Antibody variants against a RelE family toxin

A phenylalanine on a helix, set among lysines and arginines, marked the site on this target, the RelE family toxin of a toxin-antitoxin system. The binder was an antibody Fv. Every structure and binding outcome here was computed, and none was measured.

Target sequence: MTYSNTLSRIERKQNMNYTVEFDSELLEQFPQEVHLAYKKTISKKIIEHLDHNFFRIKPVRTRSAKGIYEMKVNIDKKNYRIAFTLKKNHVFIFYISPNLQKIVFDKEVNKQIK

Starting heavy and light chains: VH: EVQLVQSGAEVKKPGASVKVSCKASGYTFTEYETHWVRQAPGQGLEWIGYIDPYDGMTTYRRKFQGRVTMTADTSTSTVYMELSSLRSEDTAVYYCARADRNGLYEYYFDYWGQGTLVTVSS VL: DVQVTQSPSSLSASVGDRVTITCRSSQSLEYELGKSLLSWYLHKPGKAPQLLIYEASTRASGVPDRFSGSGSGTDFTLTISSLQPEDFATYYCQQVWDYPYTFGQGTKVEIK

In silico complex, binder last:
Amino acid sequence: MTYSNTLSRIERKQNMNYTVEFDSELLEQFPQEVHLAYKKTISKKIIEHLDHNFFRIKPVRTRSAKGIYEMKVNIDKKNYRIAFTLKKNHVFIFYISPNLQKIVFDKEVNKQIK
Amino acid sequence: EVQLVQSGAEVKKPGASVKVSCKASGYTFTEYETHWVRQAPGQGLEWIGYIDPYDGMTTYRRKFQGRVTMTADTSTSTVYMELSSLRSEDTAVYYCARADRNGLYEYYFDYWGQGTLVTVSS
Amino acid sequence: DVQVTQSPSSLSASVGDRVTITCRSSQSLEYELGKSLLSWYLHKPGKAPQLLIYEASTRASGVPDRFSGSGSGTDFTLTISSLQPEDFATYYCQQVWDYPYTFGQGTKVEIK
């Protein structure tokens, strides 16, 4: 009942068994041949941040919904932001954008959620 | 011991700029956001914005957008806040604060600088 | 913007009094059951603000237990169970639900 989808500094040291799911349309903007490699890179980096670099993960600022997070990721020497949810140890990545300005990215994400 | 030490008081004329420094010690500078808060005479506390010193990302309150610039120098663990086009209503004590968080949303300002008085007089 | 409003704006009290300050938010600050994104600060002239309470009810490290926070959603209370000479100050609530991280207008606690 009182289980939190958020992580404290102490709690994140104990949460090492994450699963990562990608929205089926997430990588449609990229050539099909790179999708597997990109998923592996993103999964590795998000788990690394959850385990060791928690300060790299920031909330997406929303008016009504919580539990949406963002981080920067470098893929093939280009920087992106990704948006994801975290429920228990399950990560669901549903948005990616080259827009690195926080305010712009958060507005884009809010358009994706109803 | 966590400390935030700010630069000294400043007296400025309208239209000028001021740059206040905030030197951090006793913690890993790049792992915490630095927020800025001011208090004008007879007024309450007003949040200005923050900088993430890890990558220099900033967010500013709308009323300051275009007049405020925050930067961080990781080699000296120092944050700077510059406010331009000063007006008399910018007269205030300016504070830097470290933001810690419990989880991903629960930000709170656990350590504060001593404050820097900026006086704007014509 | 999310607004928080304090009551009263000022009060006079004696050492030993029980003091209660309220903070009301323009929207719910509860993000999980029992967890609200509201903090309380103490501020004396010429000194830095001091964190008292975060998450509505969690006392910050080193804060005496005469300070307690309660409430959830939109209505919050800071209570000082027995006012001490060092407690005469201005108190602020702050919401951290969304930018800008607004403070209440403050409650000045003065010696009677």

Numbering is sequential along each chain, and binder residues are labelled heavy or light. Each mutant was built on and compared with the reference, the best design up to that point.

The first mutant changed heavy tyrosine 54 to aspartate and light valine 96 to threonine. The tyrosine had rested against that phenylalanine, target Phe55, and its neighbour Arg56, while the valine grazed target Arg61. This mutant was predicted to bind better and became the reference. Heavy Asp54 kept both contacts and added a salt bridge to Arg56, and the backbone of light Thr96 hydrogen-bonded to Arg61. Charge pairing probably helped, although the two replacements were not separated here.

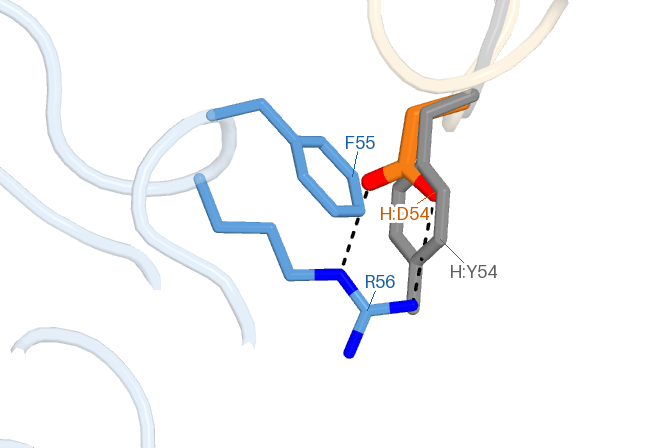
Heavy tyrosine 54 to aspartate beside target Phe55 and Arg56, with the old side chain gray, the new one orange and target residues blue. Each close-up shows one of several predicted models, with close polar atoms joined by dashes; a bond that most other predictions lack is treated as absent in the text.

Next came heavy leucine 104 to valine with heavy tyrosine 107 to phenylalanine. The leucine had nestled among target Phe54, Ile57 and Tyr69, and the tyrosine lay against target Pro59. The outcome was a large loss of predicted binding. No reliable pose emerged. Valine may have been too short for the hydrophobic patch, but the missing tyrosine hydroxyl could also have mattered.

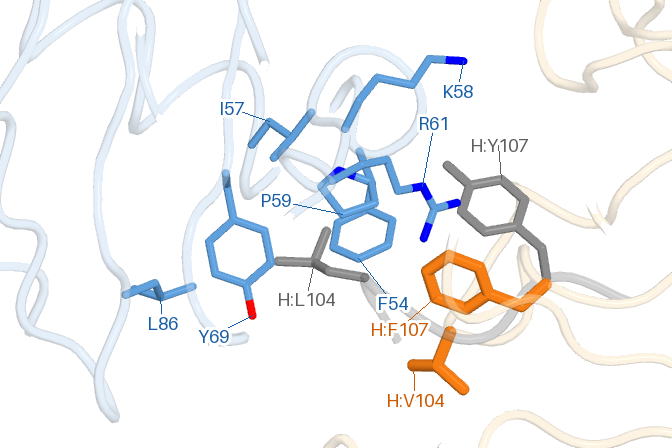
Heavy leucine 104 to valine and tyrosine 107 to phenylalanine, overlaid on the earlier pose near target Phe54, Ile57, Pro59 and Tyr69.

Heavy arginine 101 to valine replaced a side chain that hydrogen-bonded to the backbone of target Ile57. Placed in the reference, it shifted computed binding very unfavorably. The complex could not be modelled with confidence, plausibly because valine's side chain cannot donate that bond.

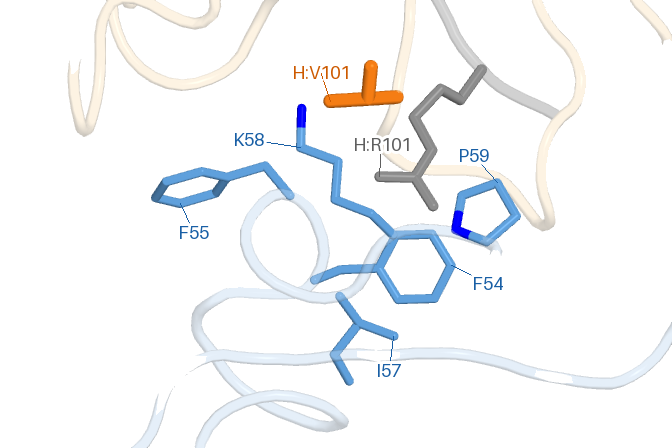
Heavy arginine 101 to valine, overlaid on the earlier pose near target Phe54 and Ile57.

Heavy glutamate 31 to lysine reversed the charge of a residue touching target Phe55. Modelled recognition was far poorer than in the reference. The antibody's placement was uncertain, and repulsion from this basic surface was a likely cause.

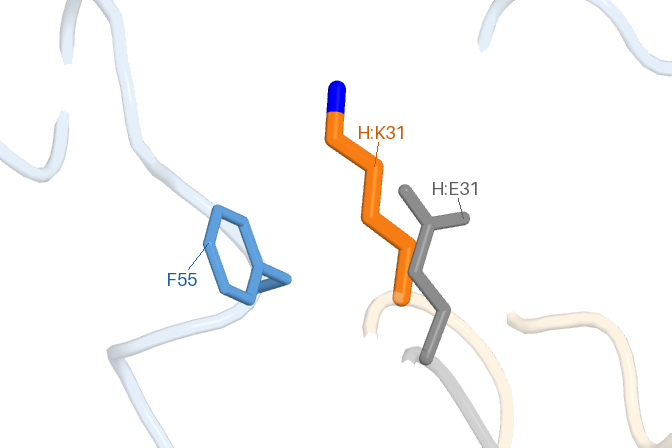
Heavy glutamate 31 to lysine beside target Phe55.

Heavy methionine 57 to glutamate altered a residue that leaned on target Gln101. Predicted affinity went up, and the replacement was carried forward. The glutamate formed salt bridges with target Lys72 and Arg81 and hydrogen-bonded to the backbone of target Lys102. Its carboxylate apparently paired with charges that neutral methionine had left unused.

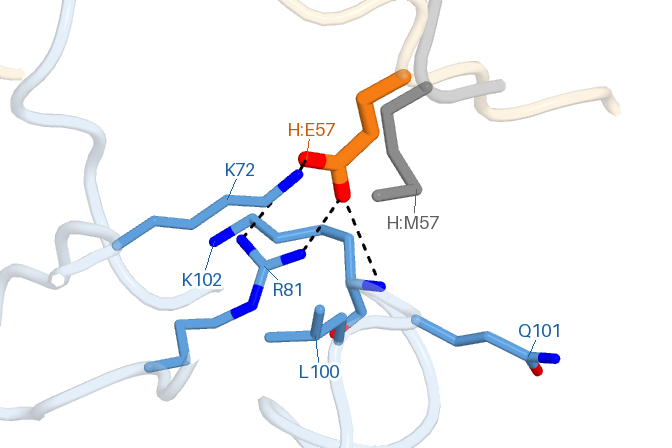
Heavy methionine 57 to glutamate among target Lys72, Arg81, Gln101 and Lys102.

Heavy glutamate 33 to isoleucine exchanged a salt-bridge partner of target Lys58. This mutant was predicted to bind far worse. It had no dependable pose, perhaps because the lysine would have faced a hydrocarbon in place of a countercharge.

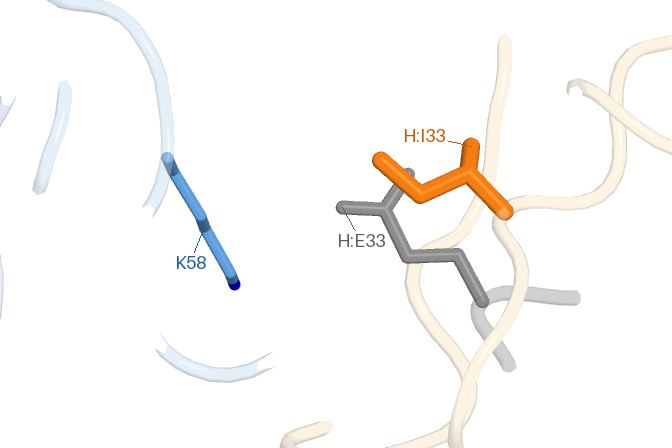
Heavy glutamate 33 to isoleucine beside target Lys58.

Heavy glutamate 31 to phenylalanine was paired with heavy asparagine 102 to leucine. The glutamate had touched target Phe55, and the asparagine only brushed target Thr6. The outcome was no real change in predicted binding, so the reference stood. Heavy Phe31 contacted target Ile10, Glu11 and Phe55, and heavy Leu102 lay against target Arg9, bonding to it through its own backbone. Heavy Tyr32 also reached Ile10 and Glu11, but heavy Glu57 lost its bridge to target Lys72, which may have offset the gains.

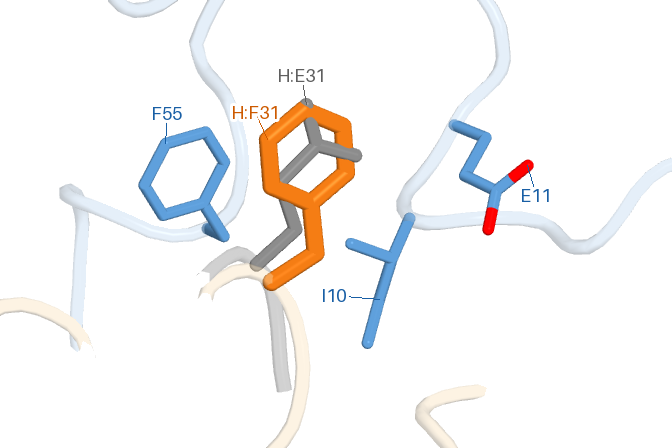
Heavy glutamate 31 to phenylalanine near target Ile10, Glu11 and Phe55.

Light tryptophan 97 to asparagine came with light aspartate 98 to glutamine. The tryptophan had lain along target Lys66 and hydrogen-bonded to the backbone of target Arg63, while its own backbone bonded to target Arg61 and Lys66. The aspartate skimmed target Arg61 and Thr62. Together the replacements left computed binding about where it was, and neither was kept. Light Asn97 hydrogen-bonded to Lys66 and light Gln98 to the Thr62 backbone, possibly compensating for the lost ring.

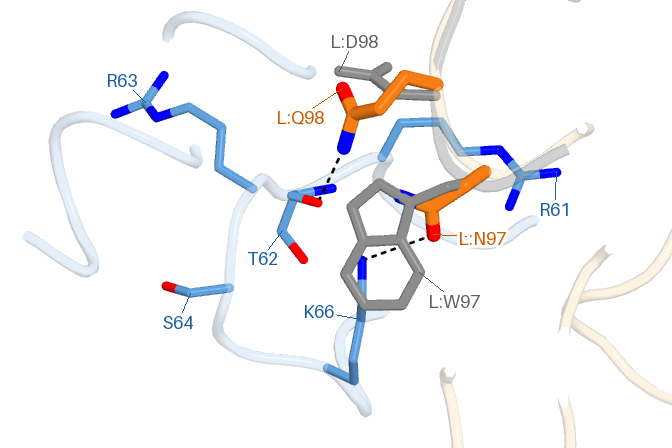
Light tryptophan 97 to asparagine and aspartate 98 to glutamine near target Arg61, Thr62, Arg63 and Lys66.

Heavy arginine 101 to histidine put a ring at the position that bonded to the target Ile57 backbone. Predicted recognition was much poorer than in the reference. No trustworthy pose was found. Histidine can donate a hydrogen bond, so arginine's reach or positive charge probably mattered too.

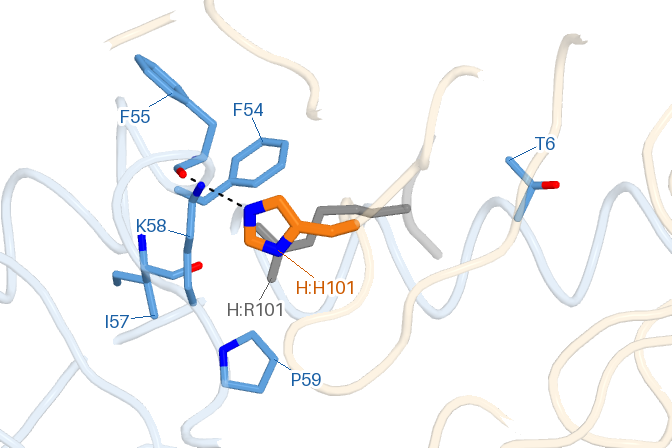
Heavy arginine 101 to histidine near target Phe54, Ile57 and Lys58.

Heavy glutamate 57 to tyrosine changed the partner of target Lys72, Arg81 and the Lys102 backbone. Predicted affinity went down steeply, and the binding geometry was unresolved. Since neutral methionine had supported a pose here, the ring's bulk may have compounded the loss of charge.

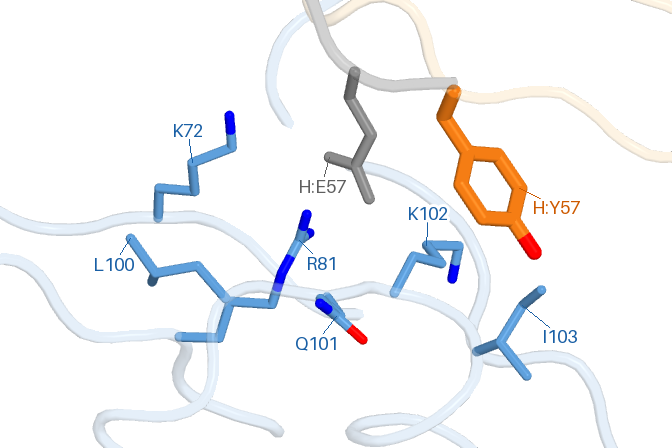
Heavy glutamate 57 to tyrosine among target Lys72, Arg81 and Lys102.

Heavy arginine 101 to serine was combined with heavy glutamate 106 to leucine. The arginine had bonded to the target Ile57 backbone, whereas the glutamate had no consistent contact in the reference. This mutant was expected to bind far worse, and it could not be placed reliably. The earlier single replacements pointed to the arginine, without ruling out an effect of the leucine.

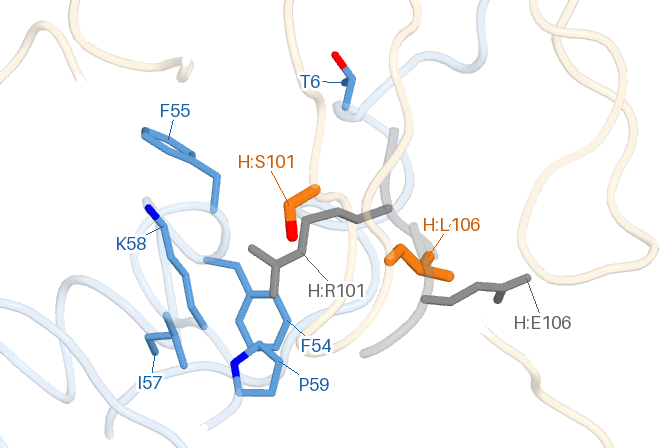
Heavy arginine 101 to serine and glutamate 106 to leucine near target Thr6, Phe54 and Ile57.

Heavy aspartate 54 to glutamine neutralized a residue that touched target Phe55 and paired with target Arg56. The outcome was a loss of predicted binding. Glutamine still touched both but made no salt bridge. Tyrosine had behaved likewise, suggesting that charge was aspartate's advantage.

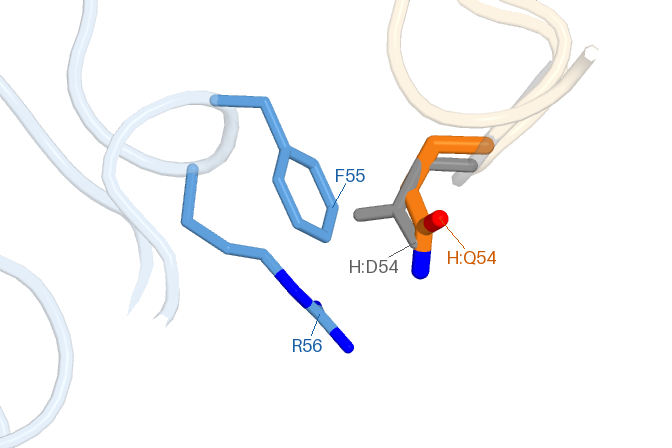
Heavy aspartate 54 to glutamine beside target Phe55 and Arg56.

Heavy arginine 101 to asparagine accompanied light tryptophan 97 to threonine. The arginine had engaged target Ile57, and the tryptophan target Arg61, Arg63 and Lys66. In the reference, the pair shifted modelled binding sharply for the worse, leaving no credible pose. The arginine was the likelier cause, since another mutant had tolerated losing the tryptophan, but neither replacement was tried alone.

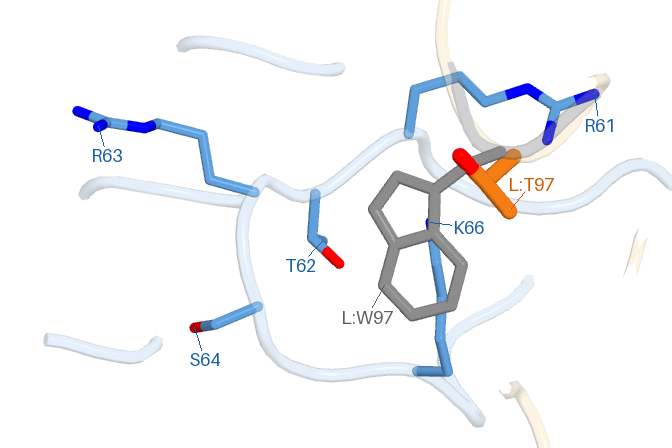
Light tryptophan 97 to threonine, overlaid on the earlier pose near target Arg61, Arg63 and Lys66.

Heavy tyrosine 105 to aspartate replaced a residue that contacted target Pro59, Lys66 and Tyr69 and hydrogen-bonded to the backbones of target Gly67 and Ile68. Predicted recognition improved, and this mutant became the reference. Heavy Asp105 touched and hydrogen-bonded to Tyr69, the pose shifted, and light Trp97 gained contact with target Ala65. The contacts alone did not explain the gain, though added negative charge may have suited the basic site.

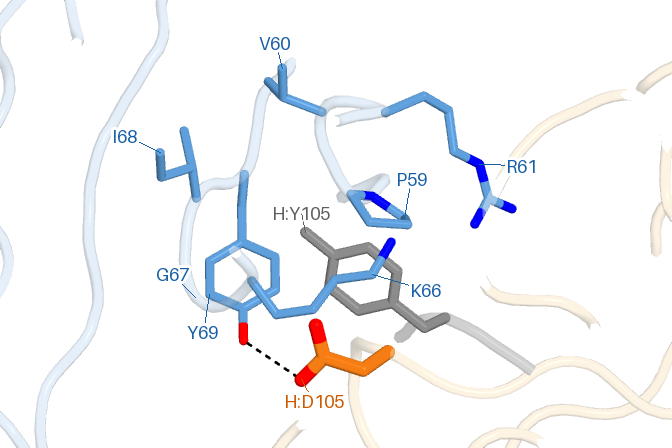
Heavy tyrosine 105 to aspartate near target Pro59, Lys66 and Tyr69.

Light tyrosine 99 to asparagine changed a residue lying against target Arg61. Predicted affinity went down. The antibody took a different pose, with light Asn99 against target Phe55, so the ring's contact with the arginine may have helped to set the orientation.

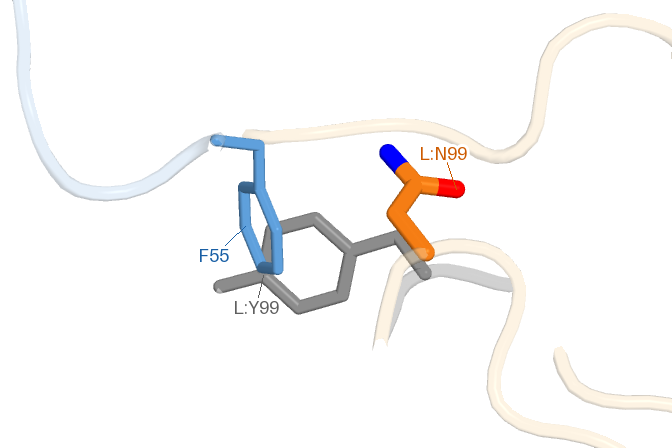
Light tyrosine 99 to asparagine beside target Phe55, with the earlier binder overlaid on the new pose.

The best design overall carried heavy Asp54, Glu57 and Asp105 with light Thr96. It was predicted to bind far better than the start, with a confidently modelled interface.

Its sequences: VH: EVQLVQSGAEVKKPGASVKVSCKASGYTFTEYETHWVRQAPGQGLEWIGYIDPDDGETTYRRKFQGRVTMTADTSTSTVYMELSSLRSEDTAVYYCARADRNGLDEYYFDYWGQGTLVTVSS VL: DVQVTQSPSSLSASVGDRVTITCRSSQSLEYELGKSLLSWYLHKPGKAPQLLIYEASTRASGVPDRFSGSGSGTDFTLTISSLQPEDFATYYCQQTWDYPYTFGQGTKVEIK

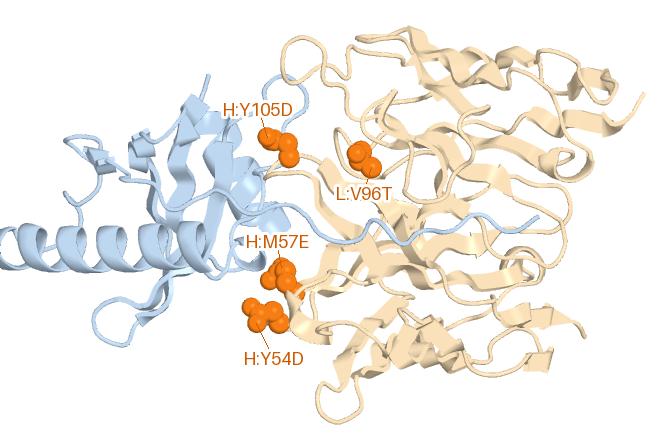
The whole final complex, with the target pale blue, the binder pale orange and side chains that differ from the start as orange spheres.

The predictions favored acidic side chains facing the target's positive charges: heavy Glu33 and Asp52 at target Lys58, heavy Asp54 at target Arg56, heavy Asp55 at target Lys72, and heavy Glu57 at target Lys72 and Arg81. They also preferred aspartate to tyrosine at heavy 105. The exception was heavy Arg101, which reached the backbones of target Phe54 and Ile57 and had no successful substitute.

Around these, the favored design kept heavy Leu104 in the target's Phe54, Ile57 and Tyr69 patch, heavy Tyr107 on target Pro59, and light Tyr99 and Tyr101 on target Arg61. Heavy 31 and 102 and light 97 and 98 showed some latitude in paired replacements. The predictions argued against lysine at heavy 31, neutral residues at heavy 33, 54 or 57, replacing heavy Arg101, trimming heavy 104 and 107 together, and giving up the ring at light 99.